# Reviewing a nanobody against an archaeal (2Fe-2S)-binding protein

A loop cysteine, flanked by valine and glycine, marked this site on an archaeal (2Fe-2S)-binding protein. Nearby lay a methionine-rich helix.

Target sequence: MAKVYIINDDKWVDVPDGENLGKLDGQSSILFACHEGVCGSCLSHIVEGKENLEEPSDYEKQMLEMMGASEDQRLLCITKIKGGEVKVKQ

Starting nanobody: EVQLVESGGGQVETGGSLRLSCQASGSLDSFRILAWFRQRPGKEREFVATIFVRYNFPTYGSSVKGRFTISRDNAKSTVYLQMNSLKPEDTAVYYCYAKAKYSQSWGQGTQVTVSS

In silico complex, binder last:
């Protein structure tokens, strides 16, 4: 089981290894809506454990650029966690 | 804390138009994302339209594409949603949303009711 620490909520949420972080929807204060990477609601800072995430797809990279995202941000709804621990903040 | 205030909601017949406004208490250029969401009766809140501020690039939910237009006026610190060809399915509370680098804000919502 991978673990995601939600800094905004001061809590850990378990997710299966290899799972899409859209699974956090309804389990934290992180906002999800479209689940397609087009609305930007799930855009979050990766504070620790970036190496535990799959690299962004070409599509995610394009959307992050269009949003003006910082280097430490990912679209969680289209991000997969390989395993281990990740800390995120919105 | 930035405040967002929506206006322009109301009742309209099918096929009609409305323009929603959302005034921000600060500059729109301080945000990364400006958006409209809605919550239809008995449904989860859903994405309607977004402007990515950096490139002024809009995206739309599939159910509103071609009918709704998001825009902004920086001088007035205001975001707009022009809603054309309205359908009863568009009946919802519409919320203005803004996301900055480290924060996000919601308006209180404005009701749109589309009658048959």
């Amino acid at each position: 089981m991978a673990k995601v620490y939600i800094i905004n909520d001061d809590k850990w949420v378990d997710v299966p290894d290899g799972e899409n972080l859209g699974k956090l929807d309804g389990q934290s204060s992180i906002l999800f809506a479209c689940h397609e990477g087009v609305c930007g609601s799930c855009l979050s800072h990766i504070v620790e454990g970036k190496e535990n995430l799959e690299e962004p797809s070409d599509y995610e990279k394009q959307m992050l650029e269009m949003m003006g995202a910082s280097e430490d941000q990912r679209l969680l709804c289209i991000t997969k966690i390989k395993g281990g621990e990740v800390k995120v903040k919105q | 804390e930035v405040q967002l205030v929506e206006s322009g909601g109301g009742q309209v017949e099918t096929g009609g138009s409305l323009r929603l406004s959302c005034q921000a208490s600060g500059s729109l250029d301080s945000f990364r994302i400006l958006a409209w969401f809605r919550q239809r009766p008995g449904k989860e809140r859903e994405f309607v339209a977004t402007i990515f501020v950096r490139y002024n690039f809009p995206t739309y939910g599939s159910s509103v594409k071609g009918r709704f237009t998001i825009s902004r006026d920086n001088a007035k610190s205001t975001v707009y949603l022009q809603m054309n060809s309205l359908k009863p399915e568009d009946t919802a509370v519409y919320y203005c949303y803004a996301k900055a680098k480290y924060s996000q804000s919601w308006g209180q919502g404005t009701q749109v009711t589309v009658s048959s």

Nothing was measured in a lab: a computational model supplied every structure and judged every effect. Numbering is sequential along each chain, not an antibody scheme, and residues are the binder's unless assigned to the target.

Initially, CDR2 laid Phe52, Tyr55 and Phe57 against the helix, while Thr50 and framework Phe47 met target Cys39. In CDR3, Lys99 hydrogen-bonded to the backbone of target Ser41 and Leu43. Each candidate was built on the baseline, the best design so far, and its replacements were carried forward only where stated.

## 1. Positions 99 and 101

My read on arginine in place of Lys99 and tyrosine in place of Lys101, both in CDR3, was probably no real difference in predicted affinity. Arg99 kept lysine's backbone hydrogen bonds. Tyr101 traded a hydrogen bond to target His45 for packing against it and bonded to target Ser70, but Phe52 lost some helix contact. Gains and losses may have cancelled.

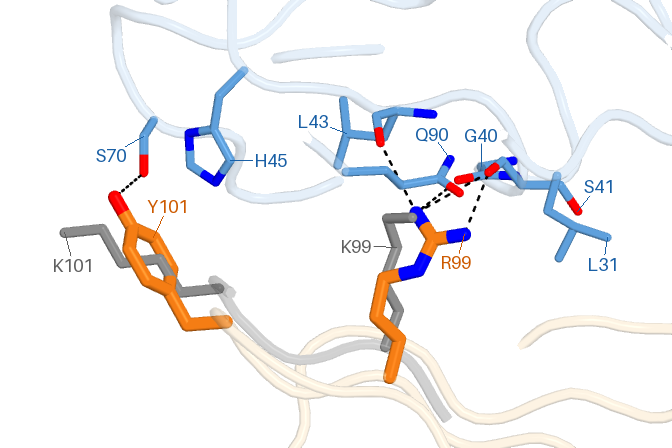
Arginine in place of Lys99 and tyrosine in place of Lys101, old side chains gray and new orange, with target Ser41, Leu43, His45 and Ser70 in blue. Each close-up shows one of several predicted models, with close polar atoms joined by dashes; the text goes by what most predictions agree on, which may be fewer bonds.

## 2. Positions 50 and 99

In terms of predicted binding, serine in place of Thr50 with glycine in place of Lys99 was a large step backward. The model could not place this candidate reliably. Both original residues had hydrogen-bonded to target backbone, and glycine, lacking a side chain, presumably could not reach it.

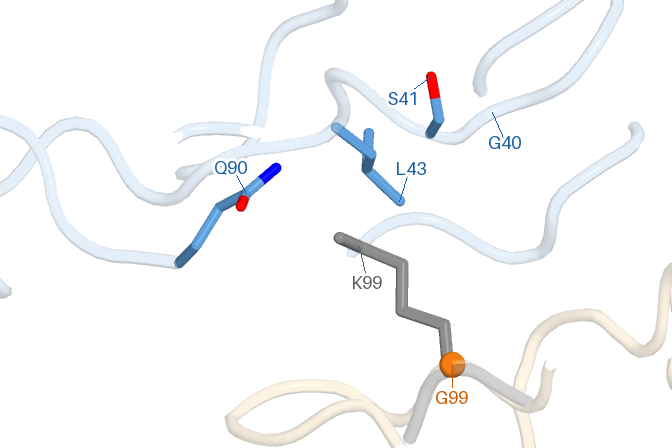
Glycine in place of Lys99, overlaid on the baseline pose, with target Ser41 and Leu43.

## 3. Positions 33 and 104

With tryptophan in place of Ile33 and isoleucine in place of Gln104, engagement was expected to be severely impaired. No dependable pose emerged. CDR1's Ile33 had rested on target Gly40, where an indole may have been too bulky; CDR3's Gln104 had only grazed target Gln90.

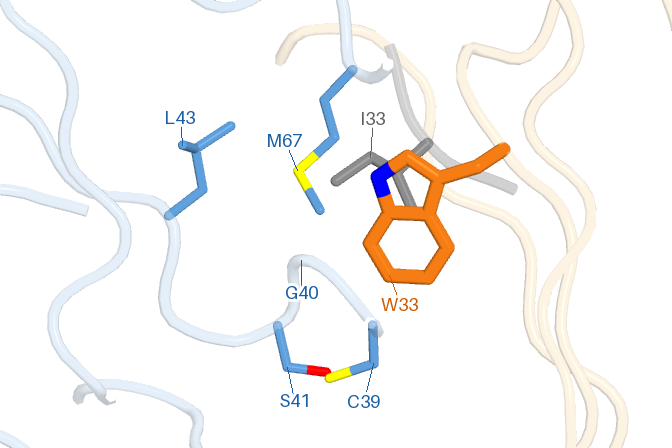
Tryptophan in place of Ile33, with target Cys39, Gly40 and Met67.

## 4. Positions 52 and 54

All told, the candidate with valine in place of Phe52 and proline in place of Arg54 was predicted to bind far more weakly. Its placement was uncertain. Valine probably could not span target Met63, Met66 and Met67 as the ring had, and proline may have distorted CDR2 beside target Gly68.

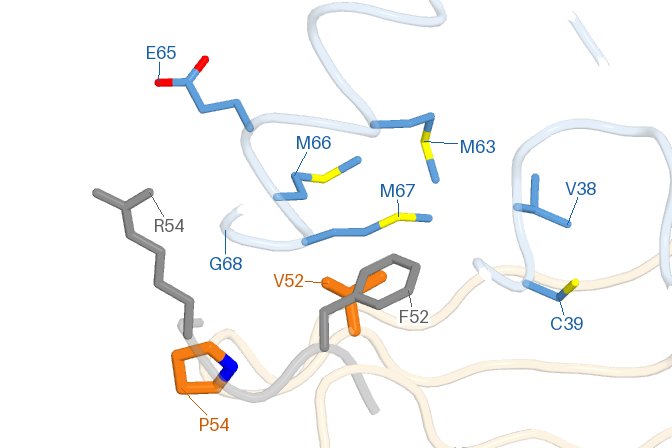
Valine in place of Phe52 and proline in place of Arg54, with target Met63, Met66, Met67 and Gly68.

## 5. Positions 57 and 99

Methionine in place of Phe57, with arginine in place of Lys99, disfavored modelled binding. Phe57 had leaned on target Met66, and a flexible chain may have covered it less well than a flat ring. Without a trustworthy pose, that remained an inference.

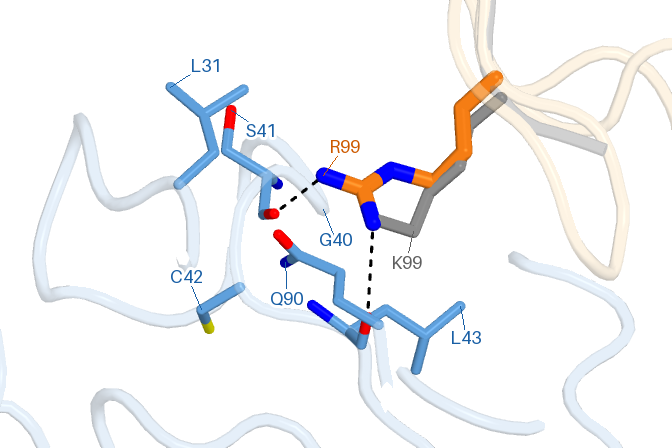
Arginine in place of Lys99, with target Gly40, Ser41 and Leu43.

## 6. Positions 54 and 55

As far as predicted binding went, lysine in place of both Arg54 and Tyr55 was detrimental. The complex was not confidently modelled. Tyr55 had hydrogen-bonded to target Glu65 and lain against target Met66; lysine's charge suited the glutamate in principle, but perhaps could not make up for the ring.

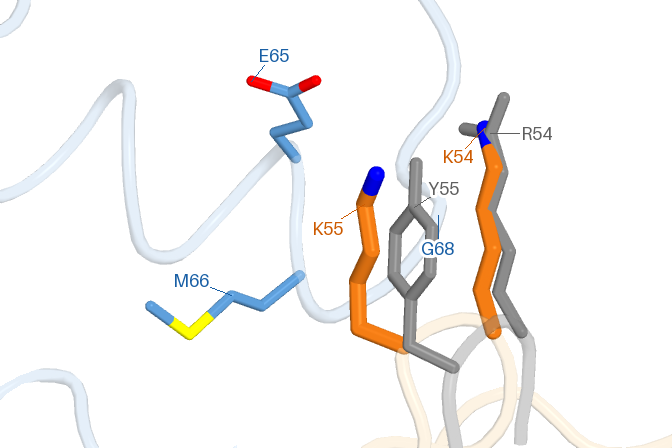
Lysine in place of Arg54 and Tyr55, with target Glu65, Met66 and Gly68.

## 7. Positions 54 and 102

I read isoleucine in place of Arg54 with phenylalanine in place of Tyr102 as a probable loss in computed affinity. Arg54 had touched target Gly68, and CDR3's Tyr102 target His45. Both replacements removed polar groups, but no reliable structure showed whether that mattered.

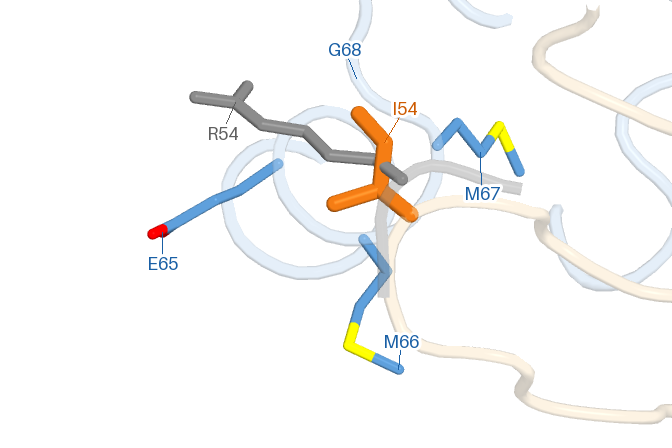
Isoleucine in place of Arg54, with target Glu65 and Gly68.

## 8. Positions 33 and 99

In terms of predicted binding, valine in place of Ile33 with arginine in place of Lys99 was a large improvement, and both entered the baseline. The pose shifted. Val33 met target Cys39 and Met67, while Arg99 hydrogen-bonded to the backbone of target Gly40, isoleucine's former partner. Framework Phe37 gained target Cys34 and Cys39, although Phe47 left that second cysteine and Thr50 lost its bond to it.

The smaller valine may have let the target loop settle differently. Arg99 had brought no net gain with other partners, but neither replacement was tested alone.

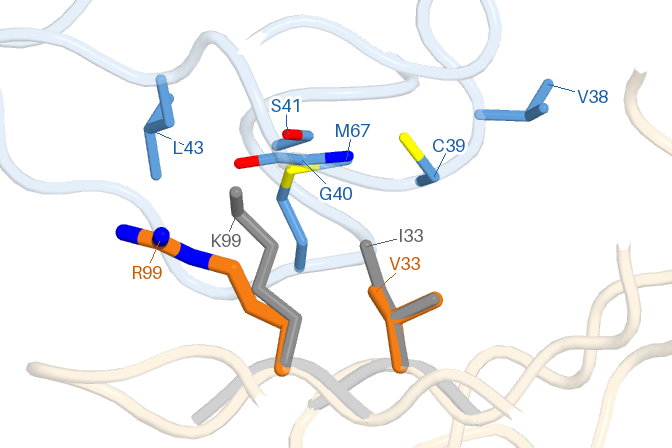
Valine in place of Ile33 and arginine in place of Lys99, the old binder overlaid on the new pose, with target Cys39, Gly40, Leu43 and Met67.

## 9. Positions 52 and 99

Once the binder took on valine in place of Phe52 and tryptophan in place of Arg99, its predicted engagement was greatly impaired. Phe52 had covered target Val38, Met63, Met66 and Met67; in a shifted pose, valine reached only target Met66. Trp99 kept the bond to target Gly40, but Tyr55 and Gln104 lost hydrogen bonds. Reduced hydrophobic coverage plausibly contributed.

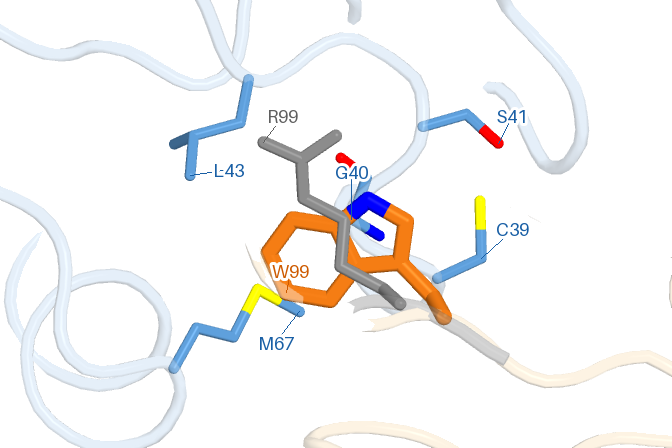
Tryptophan in place of Arg99, with target Gly40, Leu43 and Met67.

## 10. Positions 52 and 55

Overall, the candidate with leucine in place of Phe52 and phenylalanine in place of Tyr55 was computed to bind much more weakly. It found no convincing pose. Though conservative, these replacements removed a ring from the methionine patch and the hydroxyl suited to target Glu65; either could have mattered.

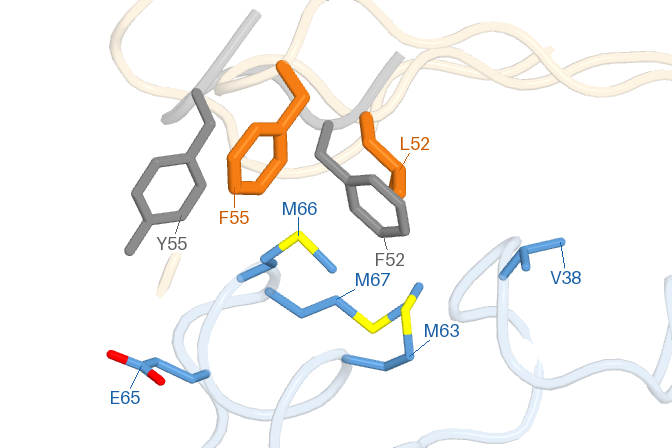
Leucine in place of Phe52 and phenylalanine in place of Tyr55, with target Met63, Glu65, Met66 and Met67.

## 11. Positions 100 and 101

Within CDR3, glycine in place of Ala100 and tyrosine in place of Lys101 favored predicted binding, and both joined the baseline. Neither position had held steady contact, and Tyr101 merely brushed target Met67 and Gly68. The benefit may have been indirect: Arg32 gained packing on target Leu43, and Arg99 exchanged packing there for a backbone hydrogen bond, though Tyr97 lost its bond to target Cys39.

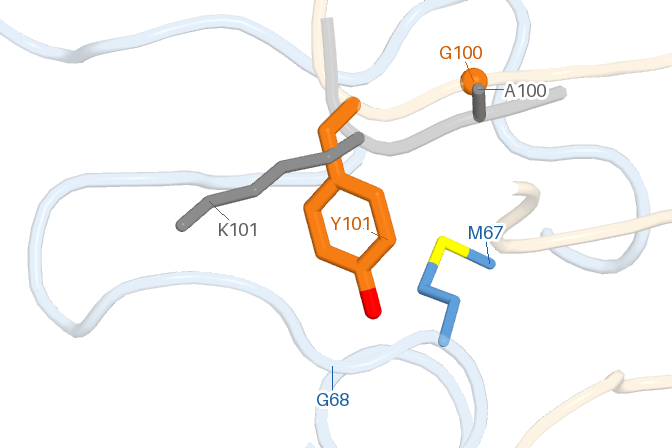
Glycine in place of Ala100 and tyrosine in place of Lys101, with target Met67 and Gly68.

## 12. Positions 32 and 99

For modelled binding, lysine in place of Arg32 with proline in place of Arg99 was highly detrimental. No firm pose resulted. CDR1's Arg32 had bonded to the backbone of target Met67 and Gly68, and Arg99 to that of target Gly40 and Leu43. Lysine probably bridged carbonyls less readily, and proline could donate no hydrogen bond.

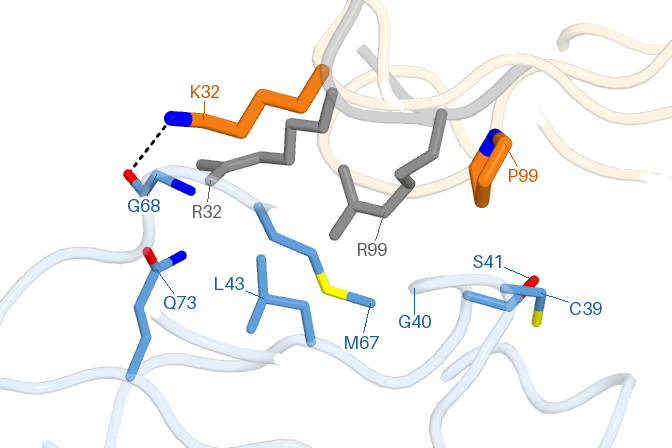
Lysine in place of Arg32 and proline in place of Arg99, with target Gly40, Leu43, Met67 and Gly68.

## 13. Positions 97 and 101

My read on phenylalanine in place of Tyr97 with proline in place of Tyr101 was probably a large loss in predicted affinity. Phe97 stayed against target Cys39 but lost tyrosine's packing and backbone hydrogen bond at target Ser41. Pro101 made no lasting contact and may have bent CDR3, while Arg32 slipped off target Leu43.

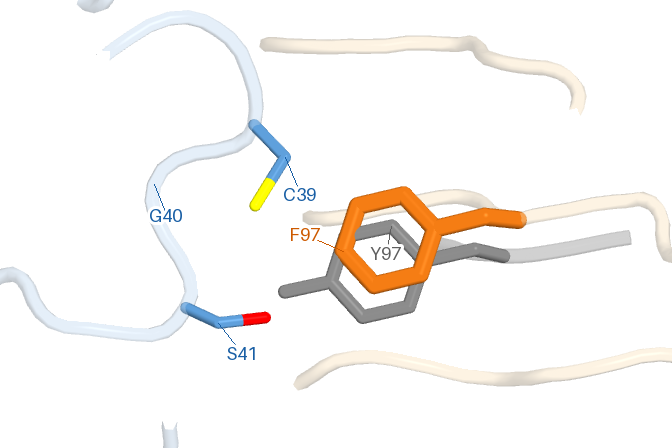
Phenylalanine in place of Tyr97, with target Cys39, Gly40 and Ser41.

## 14. Positions 32 and 33

In computed binding, phenylalanine in place of Arg32 with glutamate in place of Val33 was a major step back from the baseline. The pose moved. Phe32 retained target Leu43 but lost arginine's hydrogen bonds, Glu33 hardly reached the loop, and Phe37 left both target cysteines. A carboxylate probably fitted poorly in valine's nonpolar niche.

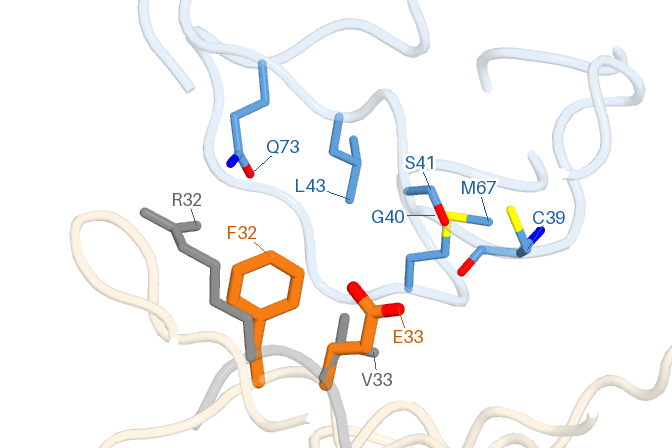
Phenylalanine in place of Arg32 and glutamate in place of Val33, the old binder overlaid on the new pose, with target Cys39, Leu43 and Met67.

## 15. Positions 57 and 101

With tyrosine in place of Phe57 and glutamate in place of Tyr101, engagement was expected to be impaired. Tyr57 still lay against target Met66, and Glu101 gave up only faint contact with target Met67 and Gly68. The contacts did not explain the decline.

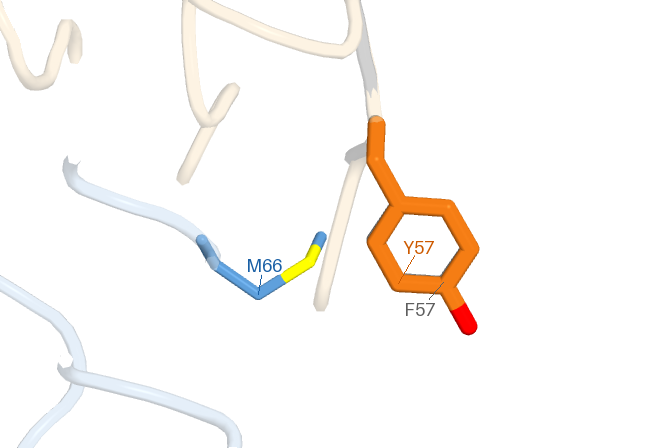
Tyrosine in place of Phe57, with target Met66.

## 16. Positions 52 and 99

All told, the candidate with tryptophan in place of Phe52 and lysine in place of Arg99 was predicted to bind far more weakly. Its orientation was unresolved. Tryptophan may have crowded the methionine patch, and lysine may have failed to bridge target Gly40 and Leu43.

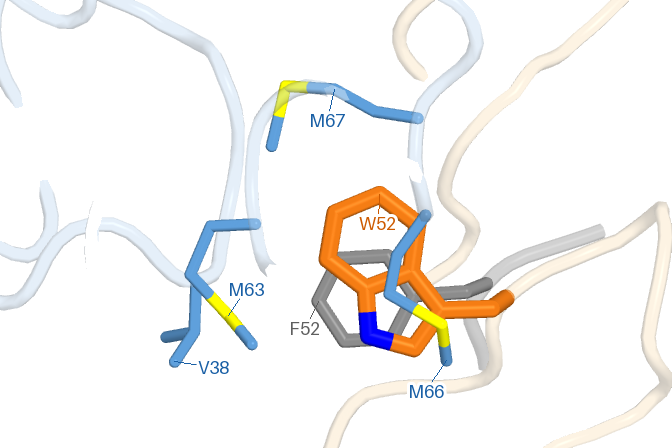
Tryptophan in place of Phe52, overlaid on the baseline pose, with target Val38, Met63, Met66 and Met67.

## 17. Positions 32 and 97

Valine in place of Arg32 and isoleucine in place of Tyr97 strongly disfavored predicted binding. The model settled on no clear arrangement. Neither branched hydrocarbon could reproduce the old side-chain hydrogen bonds to target Met67, Gly68 and Ser41, a plausible cause.

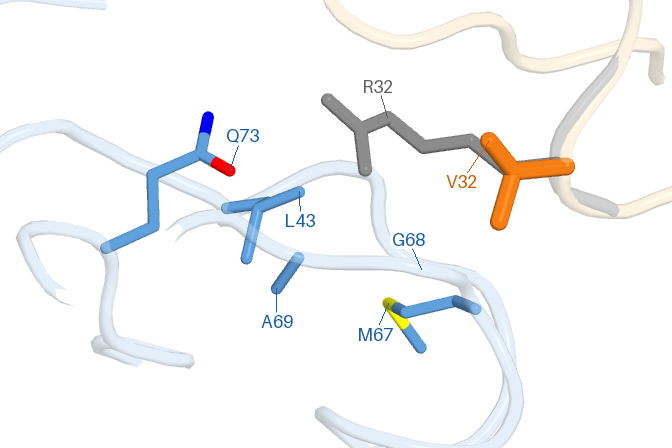
Valine in place of Arg32, overlaid on the baseline pose, with target Leu43, Met67 and Gly68.

## 18. Positions 31 and 59

As far as predicted binding went, glutamine in place of Phe31 with leucine in place of Thr59 was beneficial, and both were carried forward. In CDR2, Thr59 had only skimmed target Val38, whereas leucine rested against target Met63, plausibly extending the hydrophobic interface. Position 31 in CDR1 made no stable contact before or after, though an indirect contribution remained possible.

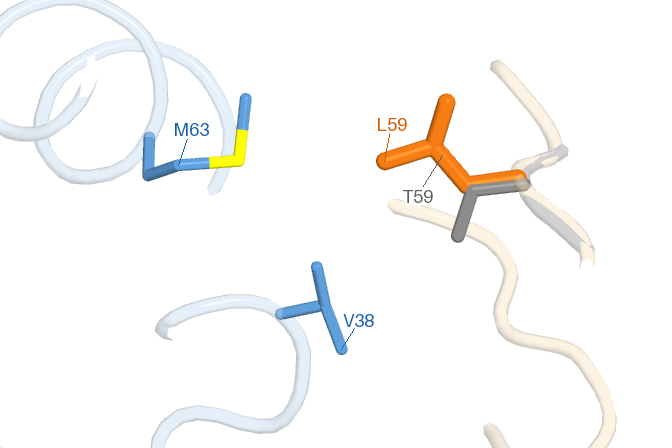
Leucine in place of Thr59, with target Val38 and Met63.

## 19. Positions 97 and 99

I read phenylalanine in place of Tyr97 with tyrosine in place of Arg99 as a probable loss in modelled affinity. Both rings contacted the target, but these positions lost their backbone hydrogen bonds to target Gly40, Ser41 and Leu43. Arg32 and Val33 also lost packing against target Met67. Aromatic contact apparently did not compensate.

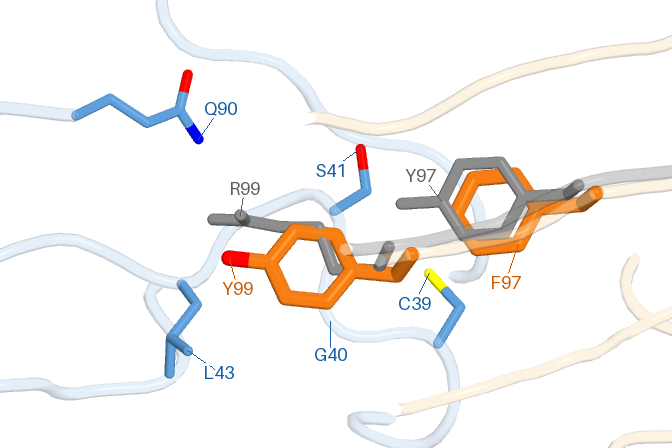
Phenylalanine in place of Tyr97 and tyrosine in place of Arg99, with target Cys39, Gly40, Ser41 and Leu43.

## The resulting design

Candidate 18 was the best overall: EVQLVESGGGQVETGGSLRLSCQASGSLDSQRVLAWFRQRPGKEREFVATIFVRYNFPLYGSSVKGRFTISRDNAKSTVYLQMNSLKPEDTAVYYCYARGYYSQSWGQGTQVTVSS

It carried Gln31, Val33, Leu59, Arg99, Gly100 and Tyr101. Its interface was confidently modelled, and its predicted binding was far better than the starting nanobody's.

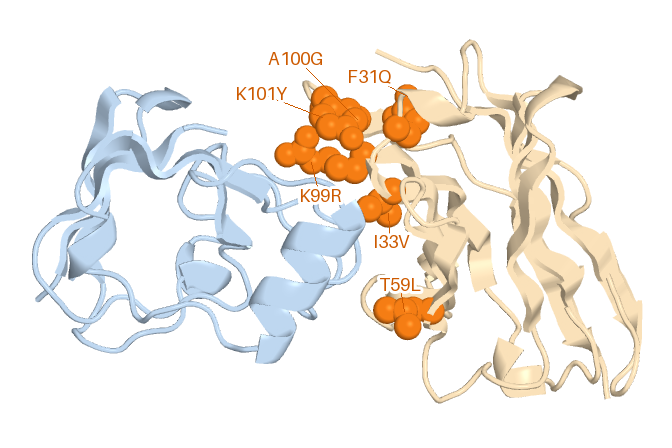
The whole final complex, target pale blue and binder pale orange, with side chains that differ from the start as orange spheres.

## What the predictions favored

Because replacements came in pairs, preferences at single positions were inferences. Over the target's methionine-rich helix, the predictions favored fitted hydrophobic side chains: Phe52, supported by Phe57 and Leu59. At its edge, target Glu65 took a hydrogen bond from Tyr55 and a salt bridge from Arg54.

Around target Cys39, they favored compact, nonpolar Val33 alongside framework Phe37. Exposed backbone called for hydrogen-bonding side chains: Arg32 for target Met67 and Gly68, Arg99 for target Gly40 and Leu43, and Tyr97 and Gln104 for target Ser41.

The predictions argued against shrinking or enlarging Phe52, putting bulk or charge at position 33, removing the hydroxyl of Tyr55 or Tyr97, replacing Arg32 or Arg99, and introducing proline at position 54, 99 or 101.